# Shaping a minibinder against a DUF523 protein

The target is a DUF523 domain-containing protein from Clostridia, and the sequence used here may be just one domain of it. The binding site combines a helix with neighbouring loops and the edge of a strand, offering mostly small or hydrophobic side chains, exposed backbone and some positive charge.

Target sequence: MRIAASACLAGRACRYDGKAKPSVEIARRLAAGEEILLICPECLGGLEIPREPSELTGTGKAVLQGQARVVGRDGADRTAQFLAGAQQALAQLKEAGIKKVYLKSKSPSCGVGKIYDGTFTGTLTAGNGVAAELFLQNGIEAVCIDE

The starting design is a helical minibinder of 92 residues: QRRRRRIRRALRRVMQQFDPDDAERAILEELMNVLEKIDDDMSDEEVVAAFADFIVREARDGMEGEDLFWIFIYFAQEVLKEFREEEERELQ

Structure prediction before any mutation:
């Protein structure tokens, strides 16, 4: 296996709303016979499907440093689950020798470069999701392909 | 015409492997109708792109949608195997 991808991009209905977000690029690679490691950091962290959407009160970096939180629209603090899921996903990537991962954009776990700002108003801010930031800090290239 | 026969052989293996239900079978037949219009001159990459576009458009939300996604991926892989095996025979 040479790459990994967010599982929702390969048709898994693991998003917070119980839906998938299949990607033409991921489908193309799978159809051509490429093996792709599928990850869902939020599911690995024990979050249910469906679940309330979550946003970060800062960046993924700030969450990793203990300076921000992951909060659901229902007010629940999901920081521990996001952190645990990101670490478990990273462990899988390292075990498989993966250096590149395709991620779902704007996700509080997987967003690269832009994430929602914690106000639940559809407002974007600069930053990475928790898992995306952890992967980048560990030398794994993270690219969003659903924009 | 040769590609049509290859695609049909691959579809039979899909039917055997997954035993799709009536709804899944209807969607597979729709995909088969689209694929039968593919020109013999199209490259394998162009055929894969046609599969990928169809898969994304027809993938359903939920767990049933995930199953259909993987059935189509298997189908695409079997079609490409058929095309390569035919090419190898023609080169001999």
């Amino acid at each position: 296996m040479r790459i990994a991808a967010s599982a929702c991009l390969a048709g898994r209905a693991c998003r917070y709303d119980g839906k998938a977000k299949p990607s033409v690029e991921i489908a193309r690679r799978l159809a051509a016979g490429e093996e792709i490691l599928l990850i869902c950091p939020e599911c690995l962290g024990g979050l249910e499907i469906p679940r309330e959407p979550s946003e970060l009160t800062g960046t993924g970096k700030a969450v990793l440093q203990g300076q921000a939180r992951v909060v659901g629209r229902d007010g629940a603090d999901r920081t521990a689950q996001f952190l645990a899921g990101a670490q478990q996903a990273l462990a899988q990537l390292k075990e498989a020798g993966i250096k590149k991962v395709y991620l779902k954009s704007k996700s509080p776990s997987c967003g690269v470069g832009k994430i929602y700002d914690g106000t639940f108003t559809g407002t974007l801010t600069a930053g990475n999701g928790v898992a995306a930031e952890l992967f980048l800090q560990n030398g794994i290239e993270a690219v969003c392909i659903d924009e | 015409q040769r590609r049509r026969r290859r695609i049909r052989r691959a579809l039979r293996r899909v039917m055997q492997q997954f035993d799709p239900d009536d709804a899944e079978r209807a969607i597979l037949e729709e995909l088969m109708n689209v694929l039968e219009k593919i020109d013999d001159d199209m490259s394998d990459e162009e055929v894969v792109a046609a599969f990928a576009d169809f898969i994304v458009r027809e993938a359903r939300d939920g767990m049933e949608g995930e199953d259909l996604f993987w059935i189509f991926i298997y189908f695409a892989q079997e079609v490409l195997k058929e095309f390569r095996e035919e090419e190898e025979r023609e080169l001999q």

All structures and binding effects described here are computed estimates and would need experimental confirmation.

The binder meets the target with its helices 3 and 4. From helix 3, Val48, Ala52 and Val56 lie along the target between Pro22 and Arg28. From helix 4, Glu66, Phe69 and Trp70 cover the region around target Ala10, Arg12 and Leu30, while Ile73, Ala76 and Gln77 gather at target Ala31. Each trial mutates the incumbent, the best design so far, and is compared with it.

## The surface around target Gly11 and Val24

Trial 1. Introducing p.Asp53Val and p.Phe69Thr into the binder greatly decreases its predicted affinity for the target. In the incumbent, Asp53 on helix 3 only grazes target Val24, whereas Phe69 on helix 4 spreads across target Ala10, Gly11, Pro22, Ala27 and Leu30. The variant has no reliable binding pose, so its contacts cannot be read. A small, polar threonine would struggle to cover the same nonpolar surface as an aromatic ring, but either mutation could be responsible.

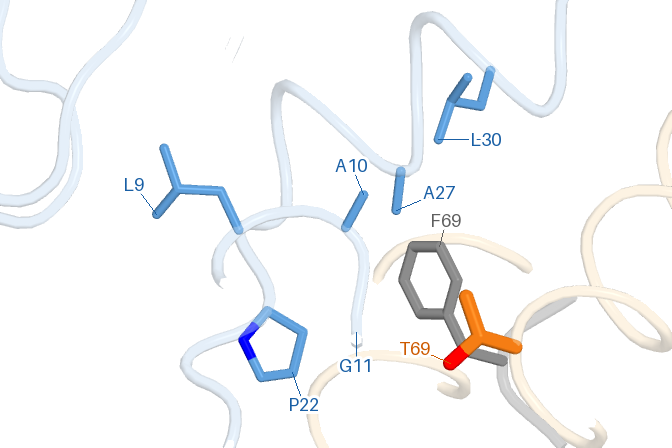
Binder p.Phe69Thr is laid onto the earlier pose near target Ala10, Gly11, Pro22, Ala27 and Leu30, with the old side chain gray, the new one orange and target residues blue. These views use one predicted model apiece and draw its polar contacts as dashes; some don't hold up in repeat predictions, and the text doesn't count them.

Trial 2. With p.Glu66Leu, the modelled complex seems more loosely bound. Binder Glu66, on helix 4, rests against target Gly11 and Arg12 and forms a salt bridge with that arginine. Leucine is similar in size but uncharged, and it keeps no lasting contact with the target. The likely lesson is that charge pairing holds this side chain at the interface.

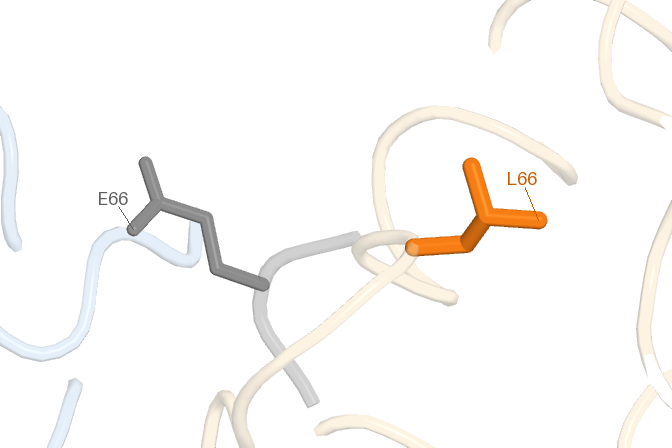
Binder p.Glu66Leu is shown with the old binder laid onto the new pose and no target residue close enough to draw.

## The target-facing side of helix 3

Trial 3. The p.Ala49Leu substitution sharply reduces predicted affinity for the target. Binder Ala49 makes no steady target contact, yet with leucine here the complex cannot be modelled with confidence. The contacts do not explain this. One possibility is that the larger side chain crowds nearby target Arg28 or disturbs the binder's own packing.

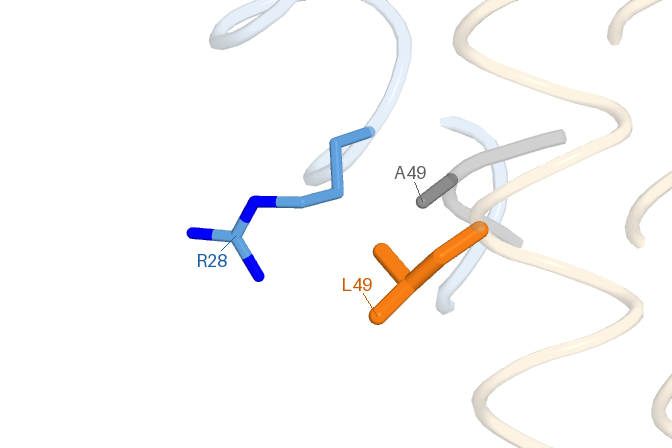
Binder p.Ala49Leu is laid onto the earlier pose beside target Arg28.

Trial 4. Introducing p.Asp53Tyr into the binder is predicted to decrease its affinity greatly. Binder Asp53 just brushes target Val24, and the tyrosine variant finds no dependable pose. Both replacements tried here, valine and tyrosine, remove a negative charge close to the target helix that carries Arg28. That charge may matter more than the aspartate's light contact suggests.

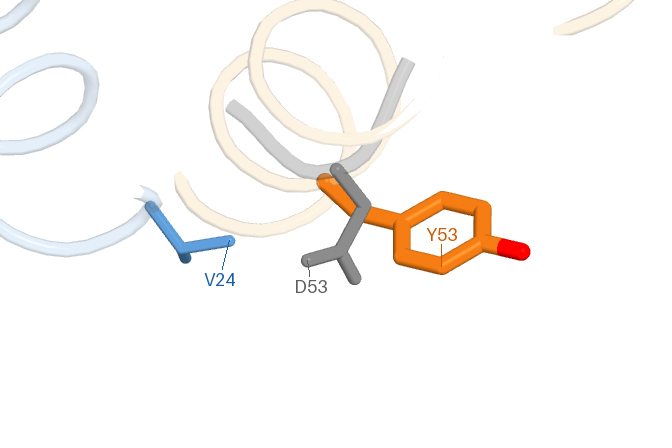
Binder p.Asp53Tyr is laid onto the earlier pose beside target Val24.

Trial 5. With p.Ala49Leu and p.Ala59Tyr, the complex seems far more loosely bound in the prediction. Binder Ala49 has no regular partner on the target, and Ala59, further along helix 3, only skims target Pro22. No trustworthy pose emerges. Because Leu49 has the same effect alone, this trial says little about tyrosine at position 59.

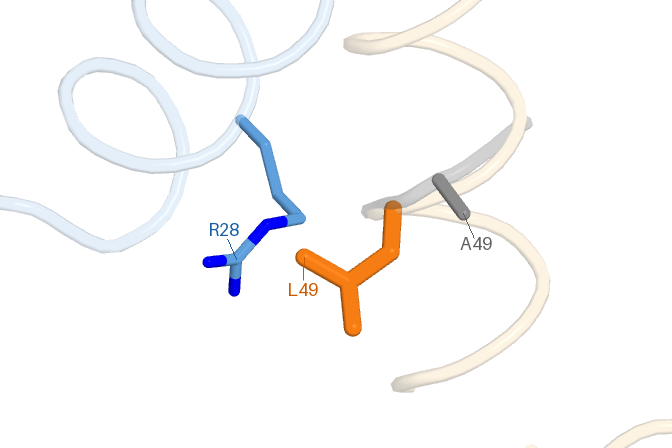
Binder p.Ala49Leu is laid onto the earlier pose, with target Arg28 drawn.

## The end of the target helix, around Ala31

Trial 6. The paired p.Asp61Glu and p.Leu80Tyr substitutions strongly reduce computed affinity. Binder Asp61 on helix 3 makes no persistent target contact, while Leu80 on helix 4 lightly touches target Ala31 and Ala32. The variant's placement on the target is uncertain. Aspartate to glutamate is a conservative change, which makes the bulky tyrosine the more natural suspect, although this trial cannot separate them.

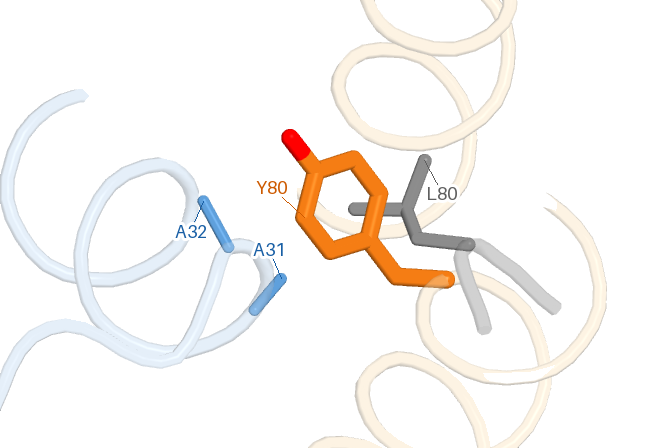
Binder p.Leu80Tyr is shown beside target Ala31 and Ala32.

Trial 7. Introducing p.Ala59Thr and p.Ala76Gly into the binder greatly decreases its expected affinity. Binder Ala59 sits at the margin of target Pro22, and Ala76 on helix 4 lies against target Ala31. The variant yields no convincing pose. Glycine removes the methyl group that meets Ala31, and both glycine and threonine favour helices less than alanine does, so packing and helix stability may each suffer.

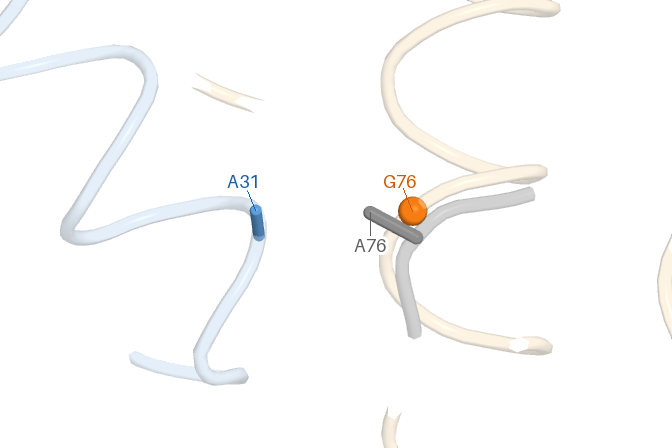
Binder p.Ala76Gly is laid onto the earlier pose beside target Ala31.

Trial 8. With p.Ala50Met and p.Gln77Arg, the modelled complex seems more tightly bound. Binder position 50, on helix 3, has no steady target contact as either alanine or methionine. On helix 4, Gln77 hydrogen-bonds to the backbone of target Leu30 and rests on Ala31. Arg77 preserves both interactions, adds a hydrogen bond to the backbone of target Glu34 and reaches Gly33.

The end of a helix exposes carbonyl oxygens, which suit a long, positively charged hydrogen-bond donor. Arginine therefore offers a plausible explanation, though an indirect contribution from Met50 cannot be excluded. Both mutations enter the incumbent.

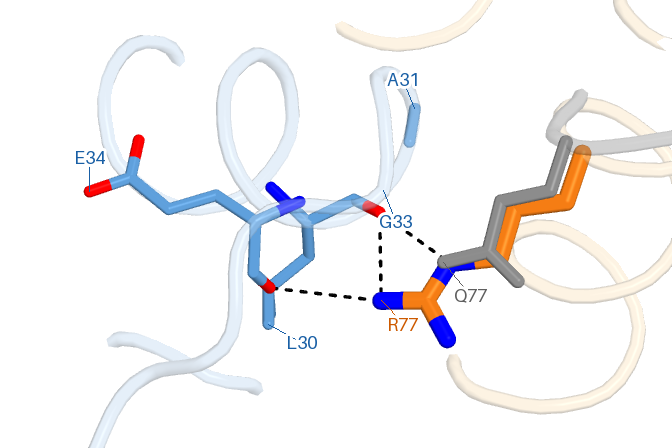
Binder p.Gln77Arg is shown with target Leu30, Ala31, Gly33 and Glu34.

## The central packing surface and its margins

Trial 9. The combined p.Ala52Gly and p.Ile73Met substitutions greatly reduce predicted affinity. Binder Ala52 on helix 3 nestles against target Ala27 and Arg28, and Ile73 on helix 4 against target Leu30 and Ala31. No pose can be assigned with confidence to the variant. Glycine may leave a gap, and flexible methionine may fit less snugly than branched isoleucine, but their effects are not separated.

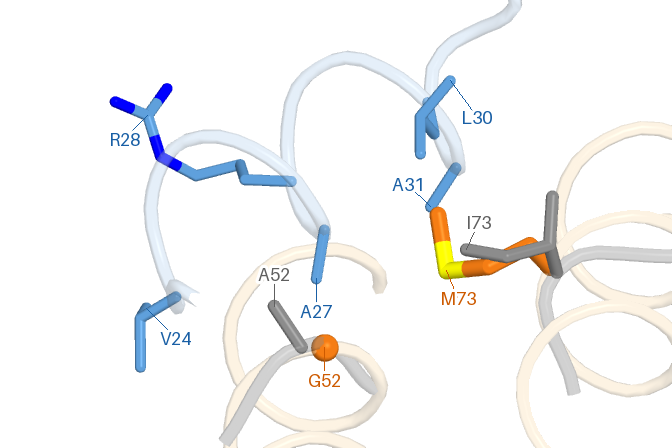
Binder p.Ile73Met and p.Ala52Gly are laid onto the earlier pose near target Ala27, Arg28, Leu30 and Ala31.

Trial 10. Introducing p.Val56Leu and p.Ala59Met into the binder decreases its computed affinity. Both positions are on helix 3. In the incumbent, Val56 contacts target Pro22 and Val24; Leu56 keeps these and also touches Ser23. Met59 lies against target Pro22, as Ala59 now does. No lost contact at these positions accounts for the decline, a reminder that touching more of the target need not mean fitting it better.

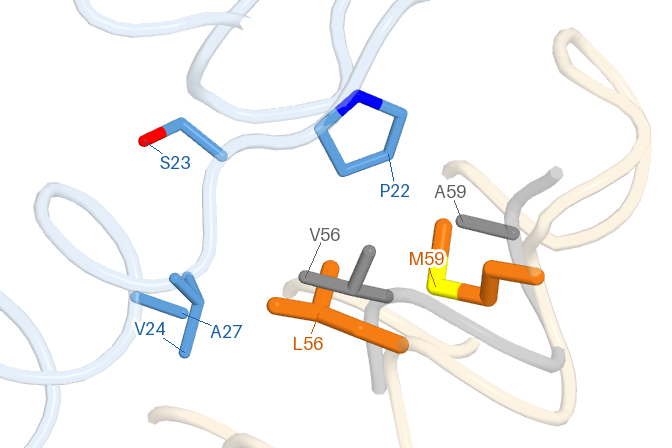
Binder p.Val56Leu and p.Ala59Met are shown with target Pro22, Ser23, Val24 and Ala27.

Trial 11. With p.Arg60Lys and p.Trp70Phe, the complex is predicted to be much more loosely bound. Binder Arg60 on helix 3 has no stable target contact. Trp70 on helix 4 covers target Leu30 and Leu38 and, in this incumbent, hydrogen-bonds to the backbone of target Ala10. The variant lacks a credible pose. Phenylalanine is smaller and has no indole NH to donate that bond, a reasonable explanation even though Lys60 is not tested separately.

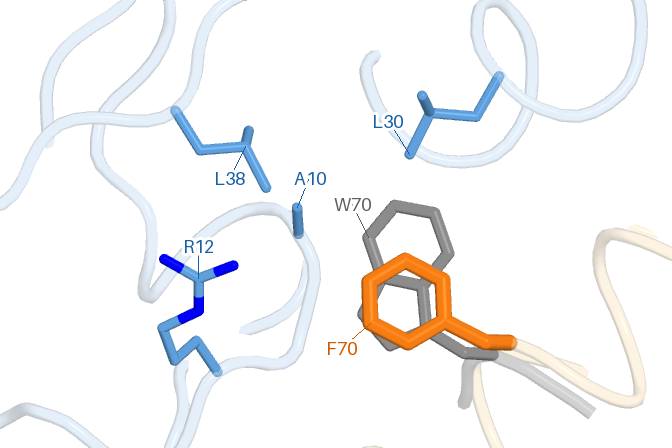
Binder p.Trp70Phe is shown with target Ala10, Arg12, Leu30 and Leu38.

Trial 12. The p.Ala52Gln substitution greatly reduces predicted affinity for the target. Binder Ala52 sits directly against target Ala27 and Arg28, and with glutamine the model no longer places the binder reliably. A long polar side chain probably has too little room here. Together with the glycine variant in trial 9, which also carried another mutation, this suggests a space sized for a methyl group.

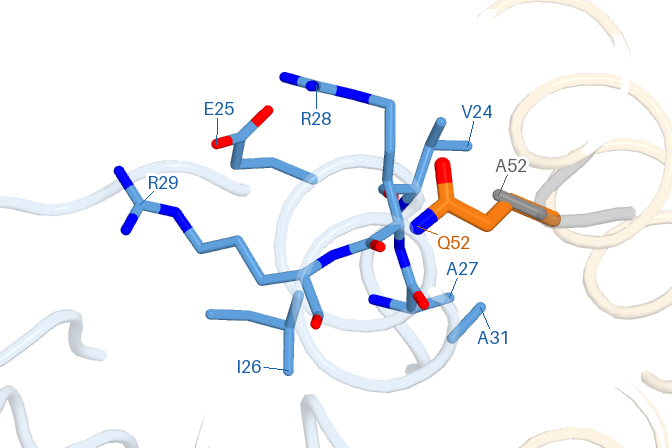
Binder p.Ala52Gln is laid onto the earlier pose near target Val24, Ala27, Arg28 and Ala31.

## The binder's connecting loop and helix 4

Trial 13. Introducing p.Glu64Asp and p.Leu80Met into the binder sharply decreases its modelled affinity. Binder Glu64 lies in the loop between helices 3 and 4 and makes no sustained target contact, while Leu80 grazes target Ala31 and Ala32. The variant has no well-defined pose. Both mutations are chemically mild, and these sparse contacts do not explain so large an effect.

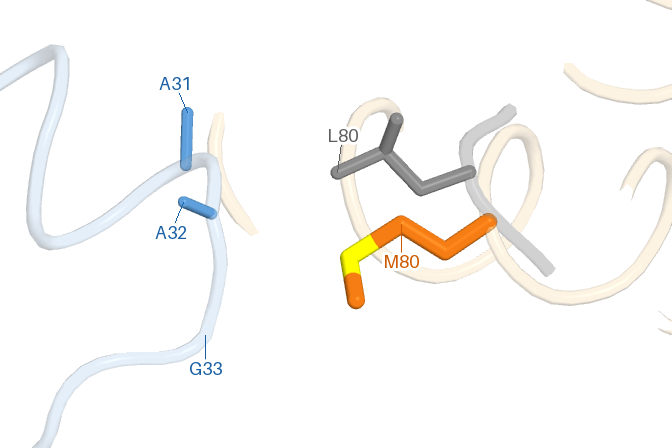
Binder p.Leu80Met is laid onto the earlier pose near target Ala31, Ala32 and Gly33.

Trial 14. With p.Glu64Asp and p.Ile73Met, the computed complex seems far more loosely bound. The binder's loop residue has no regular target contact to lose, whereas Ile73 presses on target Leu30 and Ala31. Again the pose is unresolved. Met73 also appears in trial 9 and Asp64 in trial 13, each with a similar outcome, but neither is tested alone, so the cause remains open.

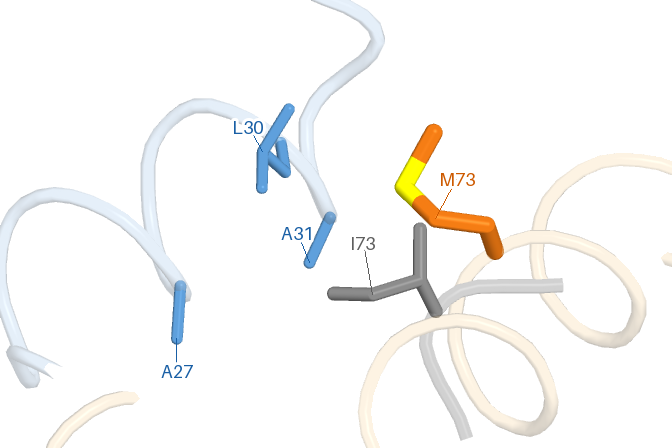
Binder p.Ile73Met is laid onto the earlier pose near target Ala27, Leu30 and Ala31.

Trial 15. The p.Glu64Val substitution enhances predicted affinity for the target. Neither glutamate nor valine at this binder position contacts the target steadily, so direct interactions do not explain the gain. Valine might restrain the loop or relieve an unfavourable charge, helping to position the helices on either side. Val64 joins Met50 and Arg77 in the incumbent.

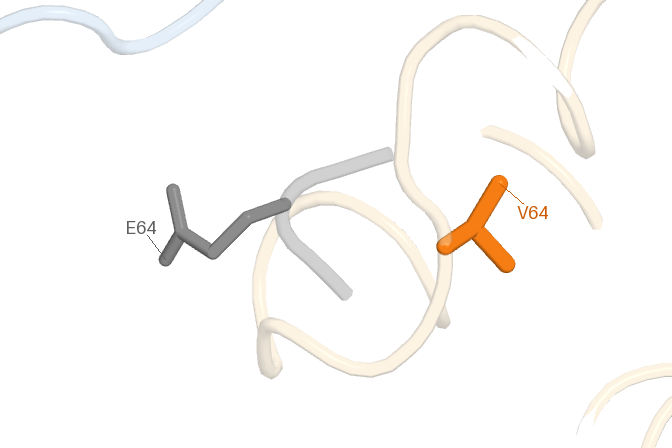
Binder p.Glu64Val is shown with the old binder laid onto the new pose and no target residue within drawing range.

Trial 16. Introducing p.Glu66Gln and p.Arg77Met into the binder greatly decreases its expected affinity. In the incumbent, Glu66 lies against target Gly11 and Arg12, forms its salt bridge with Arg12 and hydrogen-bonds to the backbone of Ala13. Binder Arg77 bonds to the backbone of target Leu30 and Glu34 and contacts Gly33. The variant gives no reliable pose. Glutamine cannot form the salt bridge, and methionine cannot donate the hydrogen bonds, so polar anchors are probably compromised at both positions.

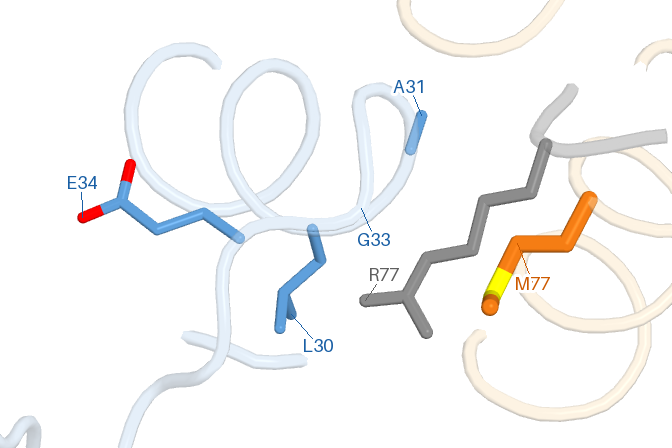
Binder p.Arg77Met is shown with target Leu30, Ala31, Gly33 and Glu34.

## The rims at target Ala32 and Pro22

Trial 17. With p.Leu80Tyr, the modelled complex seems much more loosely bound. Binder Leu80 now sits firmly on target Ala32, whereas Tyr80 only brushes it. Binder Val48, on the adjacent helix, also loses its contact with Ala32. The large, rigid ring appears to disturb how both helices seat at this rim. Since tyrosine is harmful alone in the prediction, it could also account for trial 6.

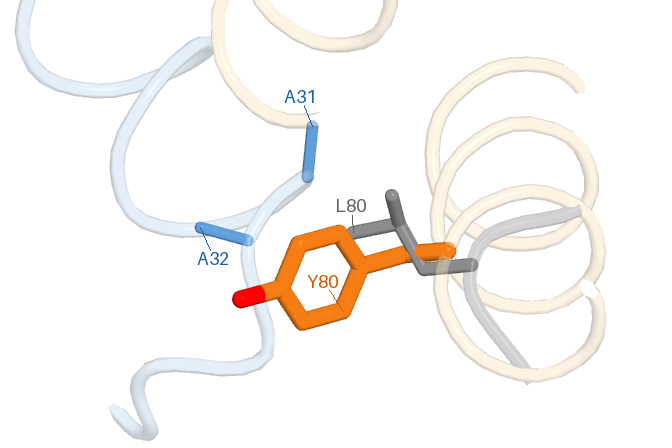
Binder p.Leu80Tyr is shown next to target Ala31 and Ala32.

Trial 18. The paired p.Ala59Tyr and p.Phe69Tyr substitutions enhance predicted affinity for the target. Binder Ala59 contacts only target Pro22; Tyr59 keeps that contact, extends over Ala20 and hydrogen-bonds to its backbone. Binder Tyr69 retains phenylalanine's contacts with target Ala10, Gly11 and Leu30, and trades Ala27 for Pro22. Nearby, binder Trp70 gains packing against target Ala10 and Arg12, while Val56 loses Pro22.

Aromatic rings pack well against proline, and tyrosine can also hydrogen-bond to exposed backbone, so the pair plausibly suits this target loop. Neither mutation can take sole credit. The result does support the view that Leu49 is the problem in trial 5. Both tyrosines are carried forward.

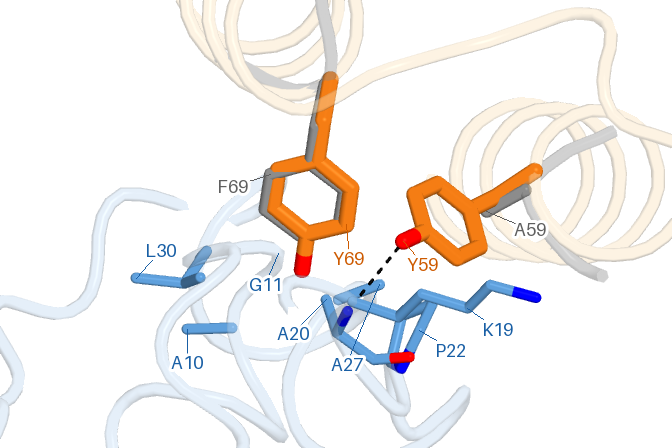
Binder p.Phe69Tyr and p.Ala59Tyr are shown with target Ala10, Gly11, Ala20, Pro22 and Leu30.

## What the target asks of a binder

The best design overall comes from trial 18 and carries p.Ala50Met, p.Ala59Tyr, p.Glu64Val, p.Phe69Tyr and p.Gln77Arg. Its predicted binding is far better than that of the starting design, and its interface is modelled with confidence.

Final sequence: QRRRRRIRRALRRVMQQFDPDDAERAILEELMNVLEKIDDDMSDEEVVAMFADFIVREYRDGMVGEDLYWIFIYFAREVLKEFREEEERELQ

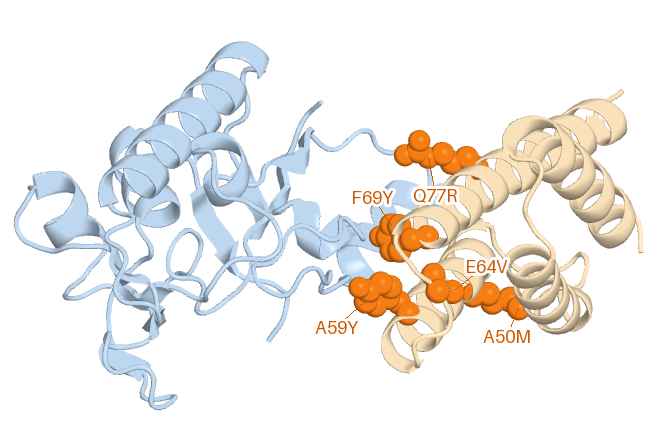
The whole final complex is shown with the target pale blue, the binder pale orange and side chains that differ from the start as orange spheres.

The predictions favour a closely fitted nonpolar centre. Binder Val48, Ala52, Val56, Ile73, Ala76 and Leu80 follow the target helix from Val24 to Ala32 with small or branched aliphatic side chains. Aromatic residues suit the adjoining surface: Tyr59 and Tyr69 meet target Pro22, and Trp70 covers target Leu30 and Leu38. Tyr59 and Trp70 also hydrogen-bond to the target backbone.

Around this centre, the predictions favour well-placed charges. Binder Glu66 pairs with target Arg12, and Arg77 binds the backbone of target Leu30 and Glu34. In the final model, binder Asp53 forms a salt bridge with target Arg28, which fits the poor outcomes of replacing it. Binder Val64 helps without a steady target contact, while the contribution of Met50 is unknown.

The clearest things to avoid, according to the computed single mutations, are added bulk at binder positions 49, 52 and 80 and loss of the acidic side chains at 53 and 66. Paired mutations also argue, less firmly, against shrinking Ala52, Ala76 or the aromatic residues at 69 and 70, replacing Ile73 with methionine, or removing the hydrogen-bond donor at 77.